# Reading nanobody substitutions against a Naegleria F-box protein

The target is an F-box domain-containing protein from Naegleria lovaniensis.

Target sequence: MSCSENVDHDQPLAPPHCLKQFHDIVPKEIMIETLTYLPLSEMGNVLRISKSIHTILTETPLYLTRLLVSYGSNIDFPRSTIDTHLKTIENMSSTEDALAHLTCLLKEMIDYHKELEAKRKEEEMRRKLTLRKIAEIEKIKERLEQEKQQRQAKEKEAFMRLQMNRGNDHTK

Starting nanobody, numbered sequentially along the chain: EVQLVESGGGQVETGGSLRLSCQASGSLSSIRSMAWFRQRPGKEREFVATIFRPDGSTTYGSSVKGRFTISRDNAKSTVYLQMNSLKPEDTAVYYCYASGSRGDSWGQGTQVTVSS

The two are predicted to dock like this:
């Protein structure tokens, strides 16, 4: 535990009702673990809910690190890069330096996530185009089969008329 | 995969300047950031500076802020560390580091010695 935690407590925060009650009861370690399940896209919302949570996340680099590791694992971000940043933060003497480093890691993860989303959307578009082509081919096959059946029916009808005429000529 | 080669290390007097270079090769499009770390005698490897590739933003360790500048030349796939106002405390092996979508890579290091 570093020596300057929560030095300025004389100005009350204006937190949301439900988070103030939750934060007052739950130990910091449990709060951080609960927050590790949040997607990074929701991080901005969490930071705005409570100044106490904002302070924990921004002034406690180890807790923010856990959130980023969870996010990175969820998007399959390279583990070796995560491990290097974790070791770097552990060796830093300044909380300011550690938070700046986490910001760089966050930027890398967001950029990586955007690249993955773009690739997924491109694959989805290609899949939809393939399905459209398959549907067009099946529609053409159905039309050709219907035309074939209509032609065969007309040929059969003409044949049957010819056989009836031959039968009628059989005076047979 | 990315390969990194540092150069520019050497011996310099207190107050002097050096410029380190790190040239990257291989899967360059996978690189998202490049950084310098250093390992001083008897100490663990520590962060010096980083540059985030997409927007060029930089972050510095507090002990070098204001004295060191990280920069890049995208045409040469090279990152530089301009070290000014050098102190004996800056004596270390300086390592180039790259991170990105295919993981990270380290250079072999270059020695910087700052004499009194």
């Amino acid at each position: 535990m570093s020596c300057s935690e929560n030095v300025d407590h004389d100005q009350p925060l204006a937190p949301p009702h439900c988070l103030k009650q939750f934060h007052d009861i739950v130990p910091k370690e449990i709060m951080i673990e609960t927050l590790t399940y949040l997607p990074l896209s929701e991080m901005g919302n969490v930071l705005r809910i409570s100044k106490s949570i904002h302070t924990i996340l921004t002034e406690t680099p180890l807790y923010l690190t856990r959130l980023l590791v969870s996010y990175g694992s969820n998007i399959d971000f390279p583990r070796s890069t995560i491990d290097t940043h974790l070791k770097t933060i552990e060796n830093m003497s300044s909380t300011e330096d550690a938070l700046a480093h986490l910001t760089c890691l966050l930027k890398e993860m967001i950029d990586y996530h955007k690249e993955l989303e773009a690739k997924r959307k491109e694959e989805e578009m290609r899949r939809k185009l393939t399905l459209r082509k398959i549907a067009e081919i099946e529609k053409i096959k159905e039309r050709l089969e219907q035309e074939k059946q209509q032609r065969q029916a007309k040929e059969k009808e003409a044949f049957m008329r010819l056989q009836m005429n031959r039968g009628n000529d059989h005076t047979k | 995969e990315v390969q990194l080669v540092e150069s520019g290390g050497g011996q310099v007097e207190t107050g002097g300047s050096l410029r380190l270079s790190c040239q990257a090769s291989g899967s360059l499009s996978s690189i998202r950031s490049m950084a310098w770390f250093r390992q001083r005698p008897g100490k663990e490897r520590e962060f010096v500076a980083t540059i985030f590739r997409p927007d060029g933003s930089t972050t510095y360790g507090s002990s070098v802020k204001g004295r060191f500048t990280i920069s890049r030349d995208n045409a040469k796939s090279t990152v530089y560390l301009q070290m000014n106002s050098l102190k004996p405390e800056d004596t270390a092996v300086y390592y180039c580091y790259a991170s990105g979508s295919r993981g990270d890579s380290w250079g072999q290091g270059t020695q910087v010695t700052v004499s009194s």

All structures here are computer models, and every effect on binding is predicted from them rather than measured.

## Step 1

Problem: How does the nanobody fare with F52L and D55E in CDR2, plus G100F and D104T in CDR3?

Solution: It ranks far worse, and no reliable binding pose emerges. In the parent sequence, F52 lies against target K107, E108 and D111, D55 forms a salt bridge with K107, and D104 hydrogen-bonds to target S80 and T84. No single substitution can be blamed.

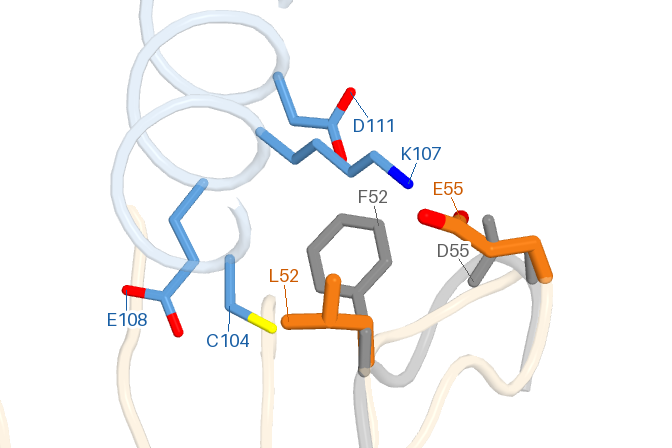
F52L and D55E near target K107, E108 and D111, with old side chains gray, new ones orange and target residues blue. Here and below, any dashes link polar atoms that lie close in one sampled model; a bond that most other predictions lack is treated as absent in the text.

## Step 2

Problem: What follows from R32G in CDR1, F52H and D55G in CDR2, and Y97I in CDR3?

Solution: The predicted effect is strongly negative, leaving the pose uncertain. The glycines remove the charges that pair R32 with target D111 and E115, and D55 with target K107. That may matter, but the aromatics at 52 and 97 change too.

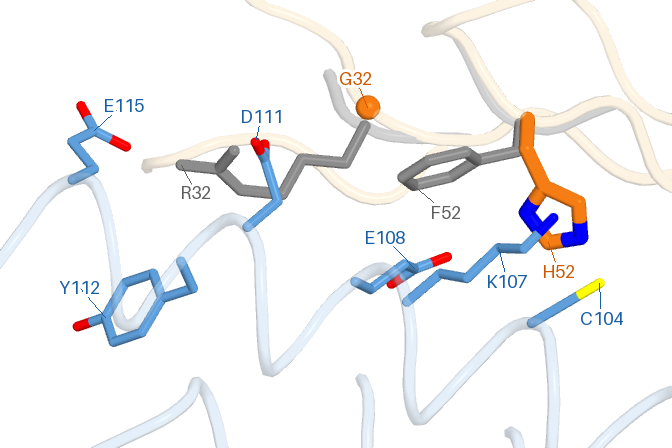
R32G and F52H overlaid on the earlier pose, near target K107, E108, D111 and E115.

## Step 3

Problem: What does F52T do alone in CDR2?

Solution: It is predicted to be neutral, so the parent sequence stays. Threonine only grazes target C104 and E108, but binder R53 gains a salt bridge to target D111, and binder P54 settles against the same residue. These neighbors may compensate for the missing ring.

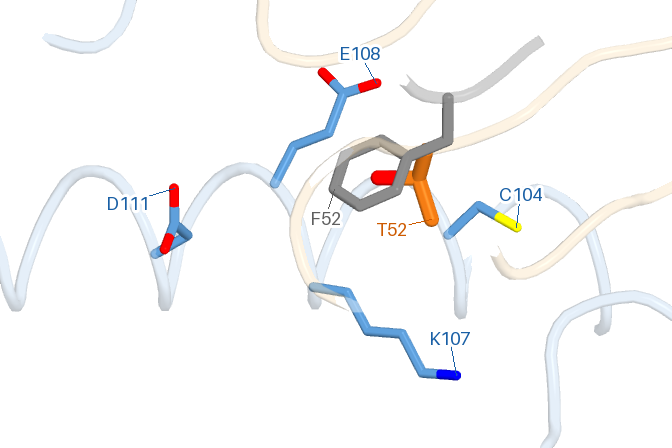
F52T beside target C104, K107, E108 and D111.

## Step 4

Problem: How does R32V in CDR1 rank on its own?

Solution: It ranks far worse, with no dependable pose. Arginine lies along target E108, D111 and Y112 and forms salt bridges with D111 and E115. Short, uncharged valine probably supplies neither the reach nor the charge this acidic helix face favors.

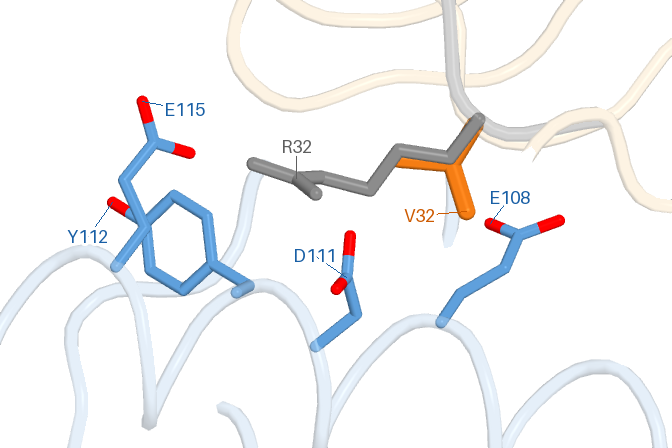
R32V overlaid on the earlier pose, facing target E108, D111, Y112 and E115.

## Step 5

Problem: What happens with F52M in CDR2?

Solution: It is predicted to be deleterious, and the nanobody cannot be placed confidently. Methionine replaces the ring beside target K107, E108 and D111 with a flexible chain. Since threonine is tolerated here, ring loss alone cannot explain the result.

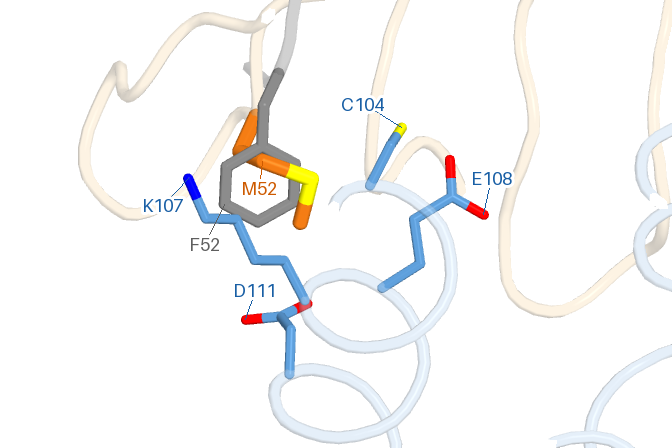
F52M near target C104, K107, E108 and D111.

## Step 6

Problem: What is the effect of R102F in CDR3?

Solution: The design ranks better and becomes the parent sequence. Arginine merely brushes target P78, and phenylalanine makes no lasting contact, so the benefit is probably indirect. Binder S101 trades contact with target Y112 for a hydrogen bond to E115, and the binder's G103 backbone bonds to target T81.

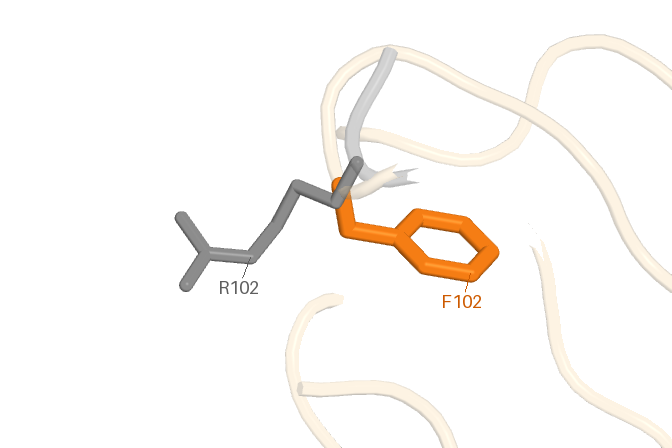
R102F, with no target residue close enough to be drawn.

## Step 7

Problem: How do D55E and T59F in CDR2 combine with S101G and G103R in CDR3?

Solution: Together they are predicted to be damaging. E55 keeps the salt bridge to target K107, and F59 adds contact with target M92 and H101. However, the pose shifts, the hydrogen bonds gained in step 6 disappear, and binder R32 loses its bridge to D111. These losses may outweigh the extra packing.

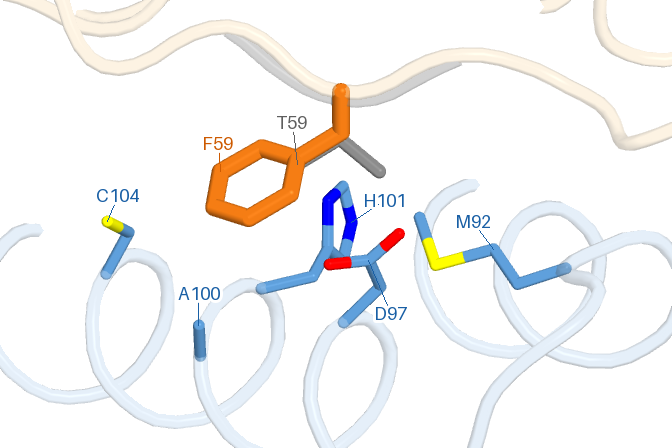
T59F near target M92, A100, H101 and C104, with the old binder overlaid on the new pose.

## Step 8

Problem: What does S33D do in CDR1?

Solution: The predicted effect is strongly negative, and no convincing pose remains. Serine hydrogen-bonds to target E108. Aspartate would replace that donor with a negative charge, probably repelling the glutamate.

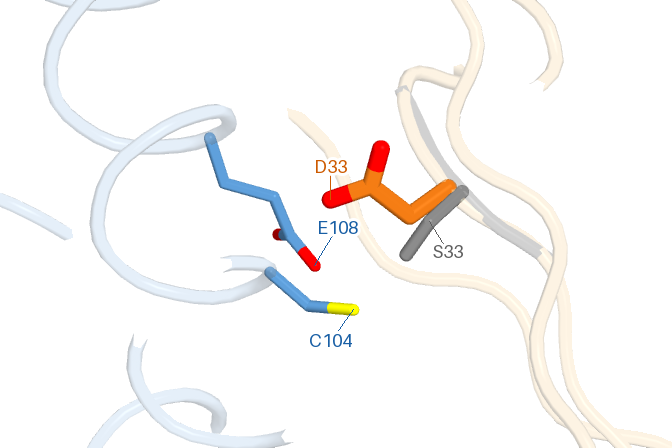
S33D overlaid on the earlier pose, near target C104 and E108.

## Step 9

Problem: How does S99H in CDR3 fare?

Solution: It ranks far worse, without a trustworthy pose. Binder S99 also hydrogen-bonds to target E108. Histidine can donate such bonds, but its ring may be too bulky for this spot.

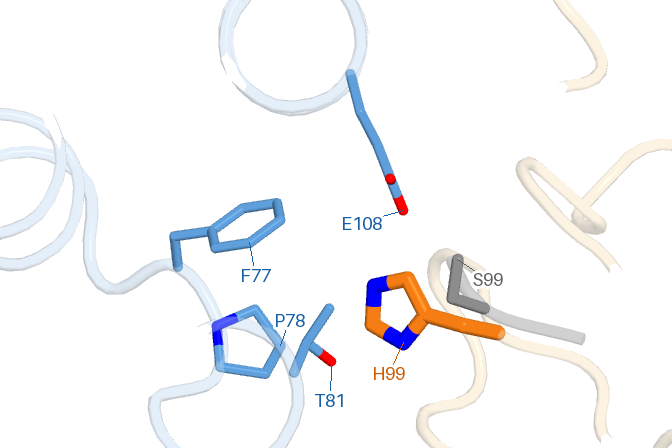
S99H near target F77, P78, T81 and E108.

## Step 10

Problem: What follows from P54V in CDR2?

Solution: It is predicted to be beneficial and is carried forward. Proline scarcely reaches target D111, whereas valine rests against E108 and D111 and makes a backbone hydrogen bond to E108. The backbone NH that proline lacks plausibly enables this.

The pose also shifts. Binder R32 gains a salt bridge to E108 as S33 loses its bond there, and framework F47 moves from target H101 to N91.

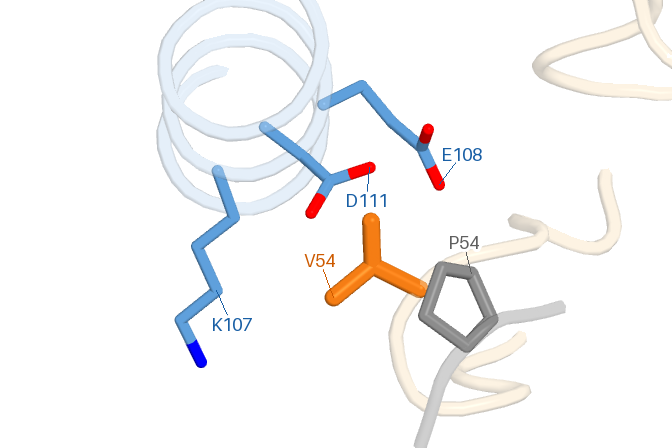
P54V beside target K107, E108 and D111.

## Step 11

Problem: What does G100N do in CDR3?

Solution: It ranks worse. Both residues only skim target P78 and T81, so direct contacts explain little. Binder G103 loses its backbone bond to T81 while binder D104 gains a bond to T84, suggesting that the loop adjusts.

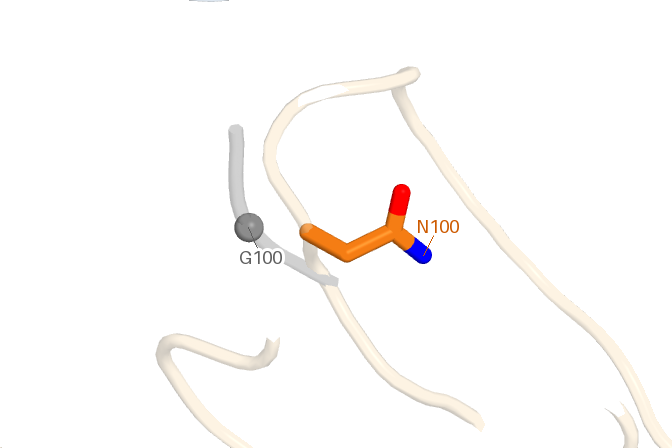
G100N, with no target residue near enough to be shown.

## Step 12

Problem: How does F52N in CDR2 fare alongside Y97K, G100T and F102Y in CDR3?

Solution: The set is predicted to be highly deleterious. F52 now nestles among target H85, H101, C104, L105 and E108, while asparagine only grazes K107. K97 still meets target T84, and positions 100 and 102 remain marginal. The pose shifts, undoing the binder's R32 bridge to E108 and F47 contacts with N91. Lost packing at 52 is a plausible but unisolated cause.

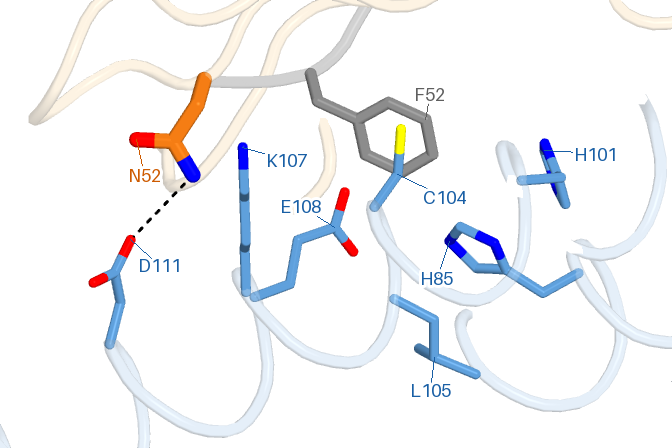
F52N near target H85, H101, C104, L105 and E108.

## Step 13

Problem: What does S101G do by itself in CDR3?

Solution: It is predicted to be tolerated, ranking level with the parent sequence, which is retained. Glycine gives up most of serine's contact with target Y112, while binder D104 gains a hydrogen bond to T84. This side chain seems dispensable.

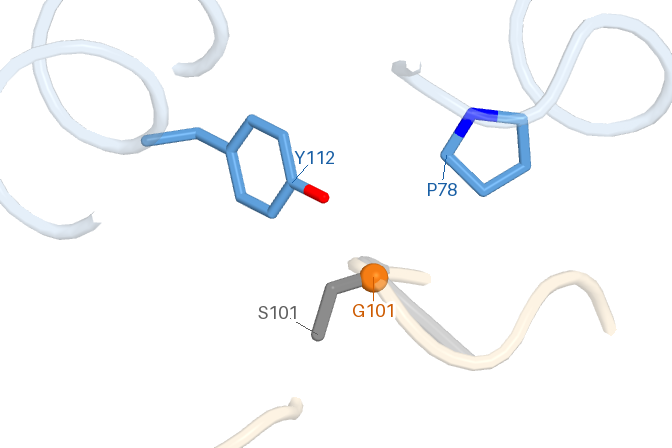
S101G near target P78 and Y112.

## Step 14

Problem: What is the effect of Y97A in CDR3?

Solution: It is predicted to be severely damaging, leaving no credible pose. Tyrosine leans against target T84, which alanine is probably too short to reach. The ring may also support the nanobody's own structure.

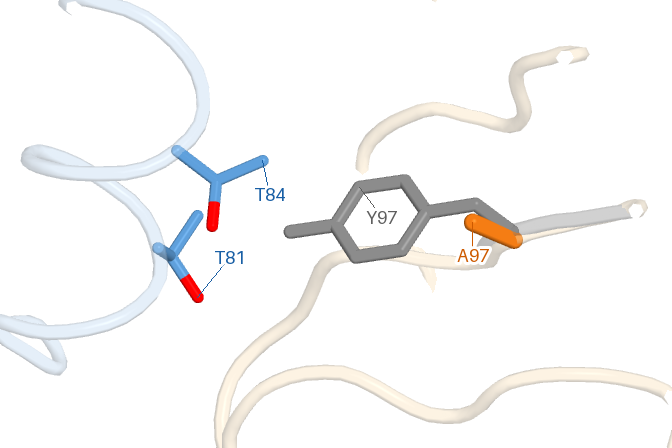
Y97A overlaid on the earlier pose, near target T81 and T84.

## Step 15

Problem: What comes of S33T in CDR1, D55T in CDR2, and G100T and S101V in CDR3?

Solution: The combination is predicted to be advantageous and becomes the parent sequence. Position 33 exchanges a hydrogen bond to target H85 for packing against it. T55 gives up the K107 salt bridge and meets target C104. T100 stays peripheral, V101 keeps contact with target Y112, and binder D104 gains a bond to T84. These branched side chains may fit snugly or steady the loops, but none can be credited individually.

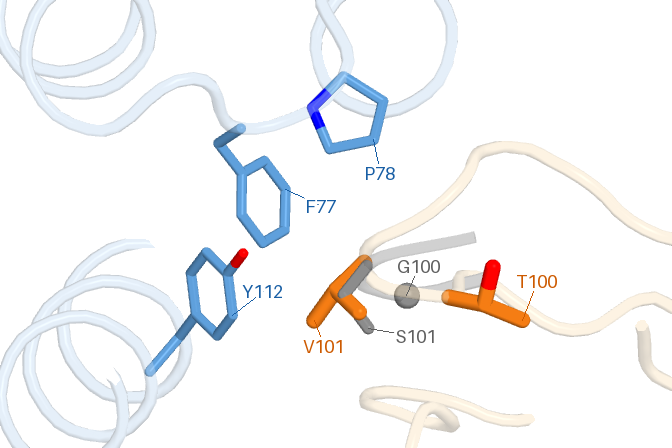
S101V and G100T near target F77, P78 and Y112.

## Step 16

Problem: How does V101N in CDR3 compare?

Solution: The predicted effect is negligible, and valine stays. Asparagine sits against target Y112 just as valine does, suggesting that this position accepts polar and nonpolar side chains alike.

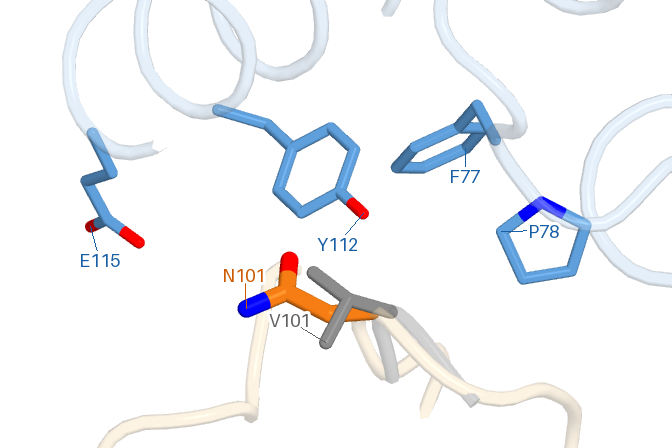
V101N near target F77, P78, Y112 and E115.

## Step 17

Problem: What happens when T33S restores serine in CDR1?

Solution: It ranks about the same, so threonine is kept. Serine makes less contact with target H85, but binder F52 and S99 close in on that residue, perhaps compensating. S33T therefore seems unlikely to account for step 15 alone.

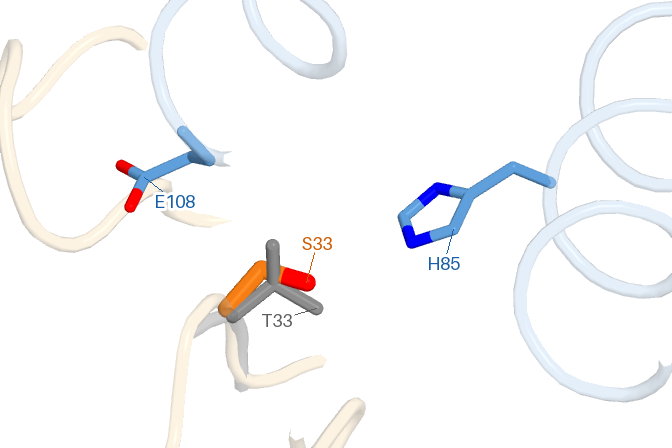
T33S near target H85 and E108.

## What the predictions favor

The best design comes from step 15 and ranks far better than the start, with a confidently modelled interface. It carries S33T, P54V, D55T, G100T, S101V and R102F.

Final sequence: EVQLVESGGGQVETGGSLRLSCQASGSLSSIRTMAWFRQRPGKEREFVATIFRVTGSTTYGSSVKGRFTISRDNAKSTVYLQMNSLKPEDTAVYYCYASTVFGDSWGQGTQVTVSS

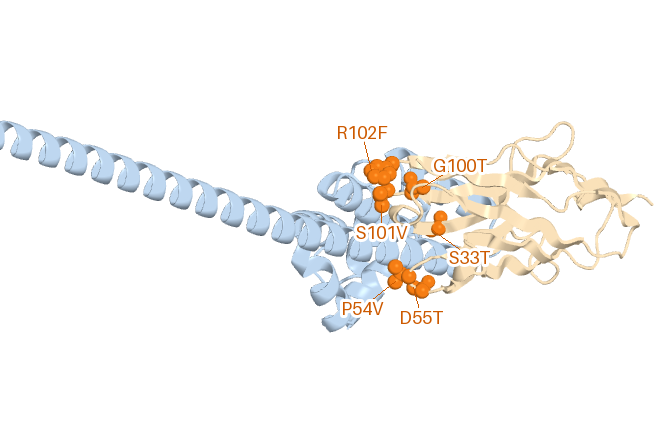
The final complex, with the target pale blue, the binder pale orange and the substituted side chains as orange spheres.

The predictions favor a long, positive side chain at binder position 32, where arginine pairs with target E108, D111 and E115. Binder R53 also bridges to E115, and valine at 54 adds packing and a backbone bond to E108.

Aromatic binder residues cover the neighboring surface: F52 meets target H101, C104 and L105, F47 meets T88, N91 and M92, and Y97 meets T84. Threonine can replace F52 in the starting pose, though methionine fares worse.

Small hydroxyl side chains suit binder positions 33 and 99, beside target H85, while binder D104 hydrogen-bonds to T81 and T84. Position 101 is permissive, and the best design does without a salt bridge from position 55.

The substitutions to avoid, on these predictions, are those that strip the arginine from 32, put an acid at 33, crowd 99 with histidine, shrink 97 to alanine or place asparagine at 100.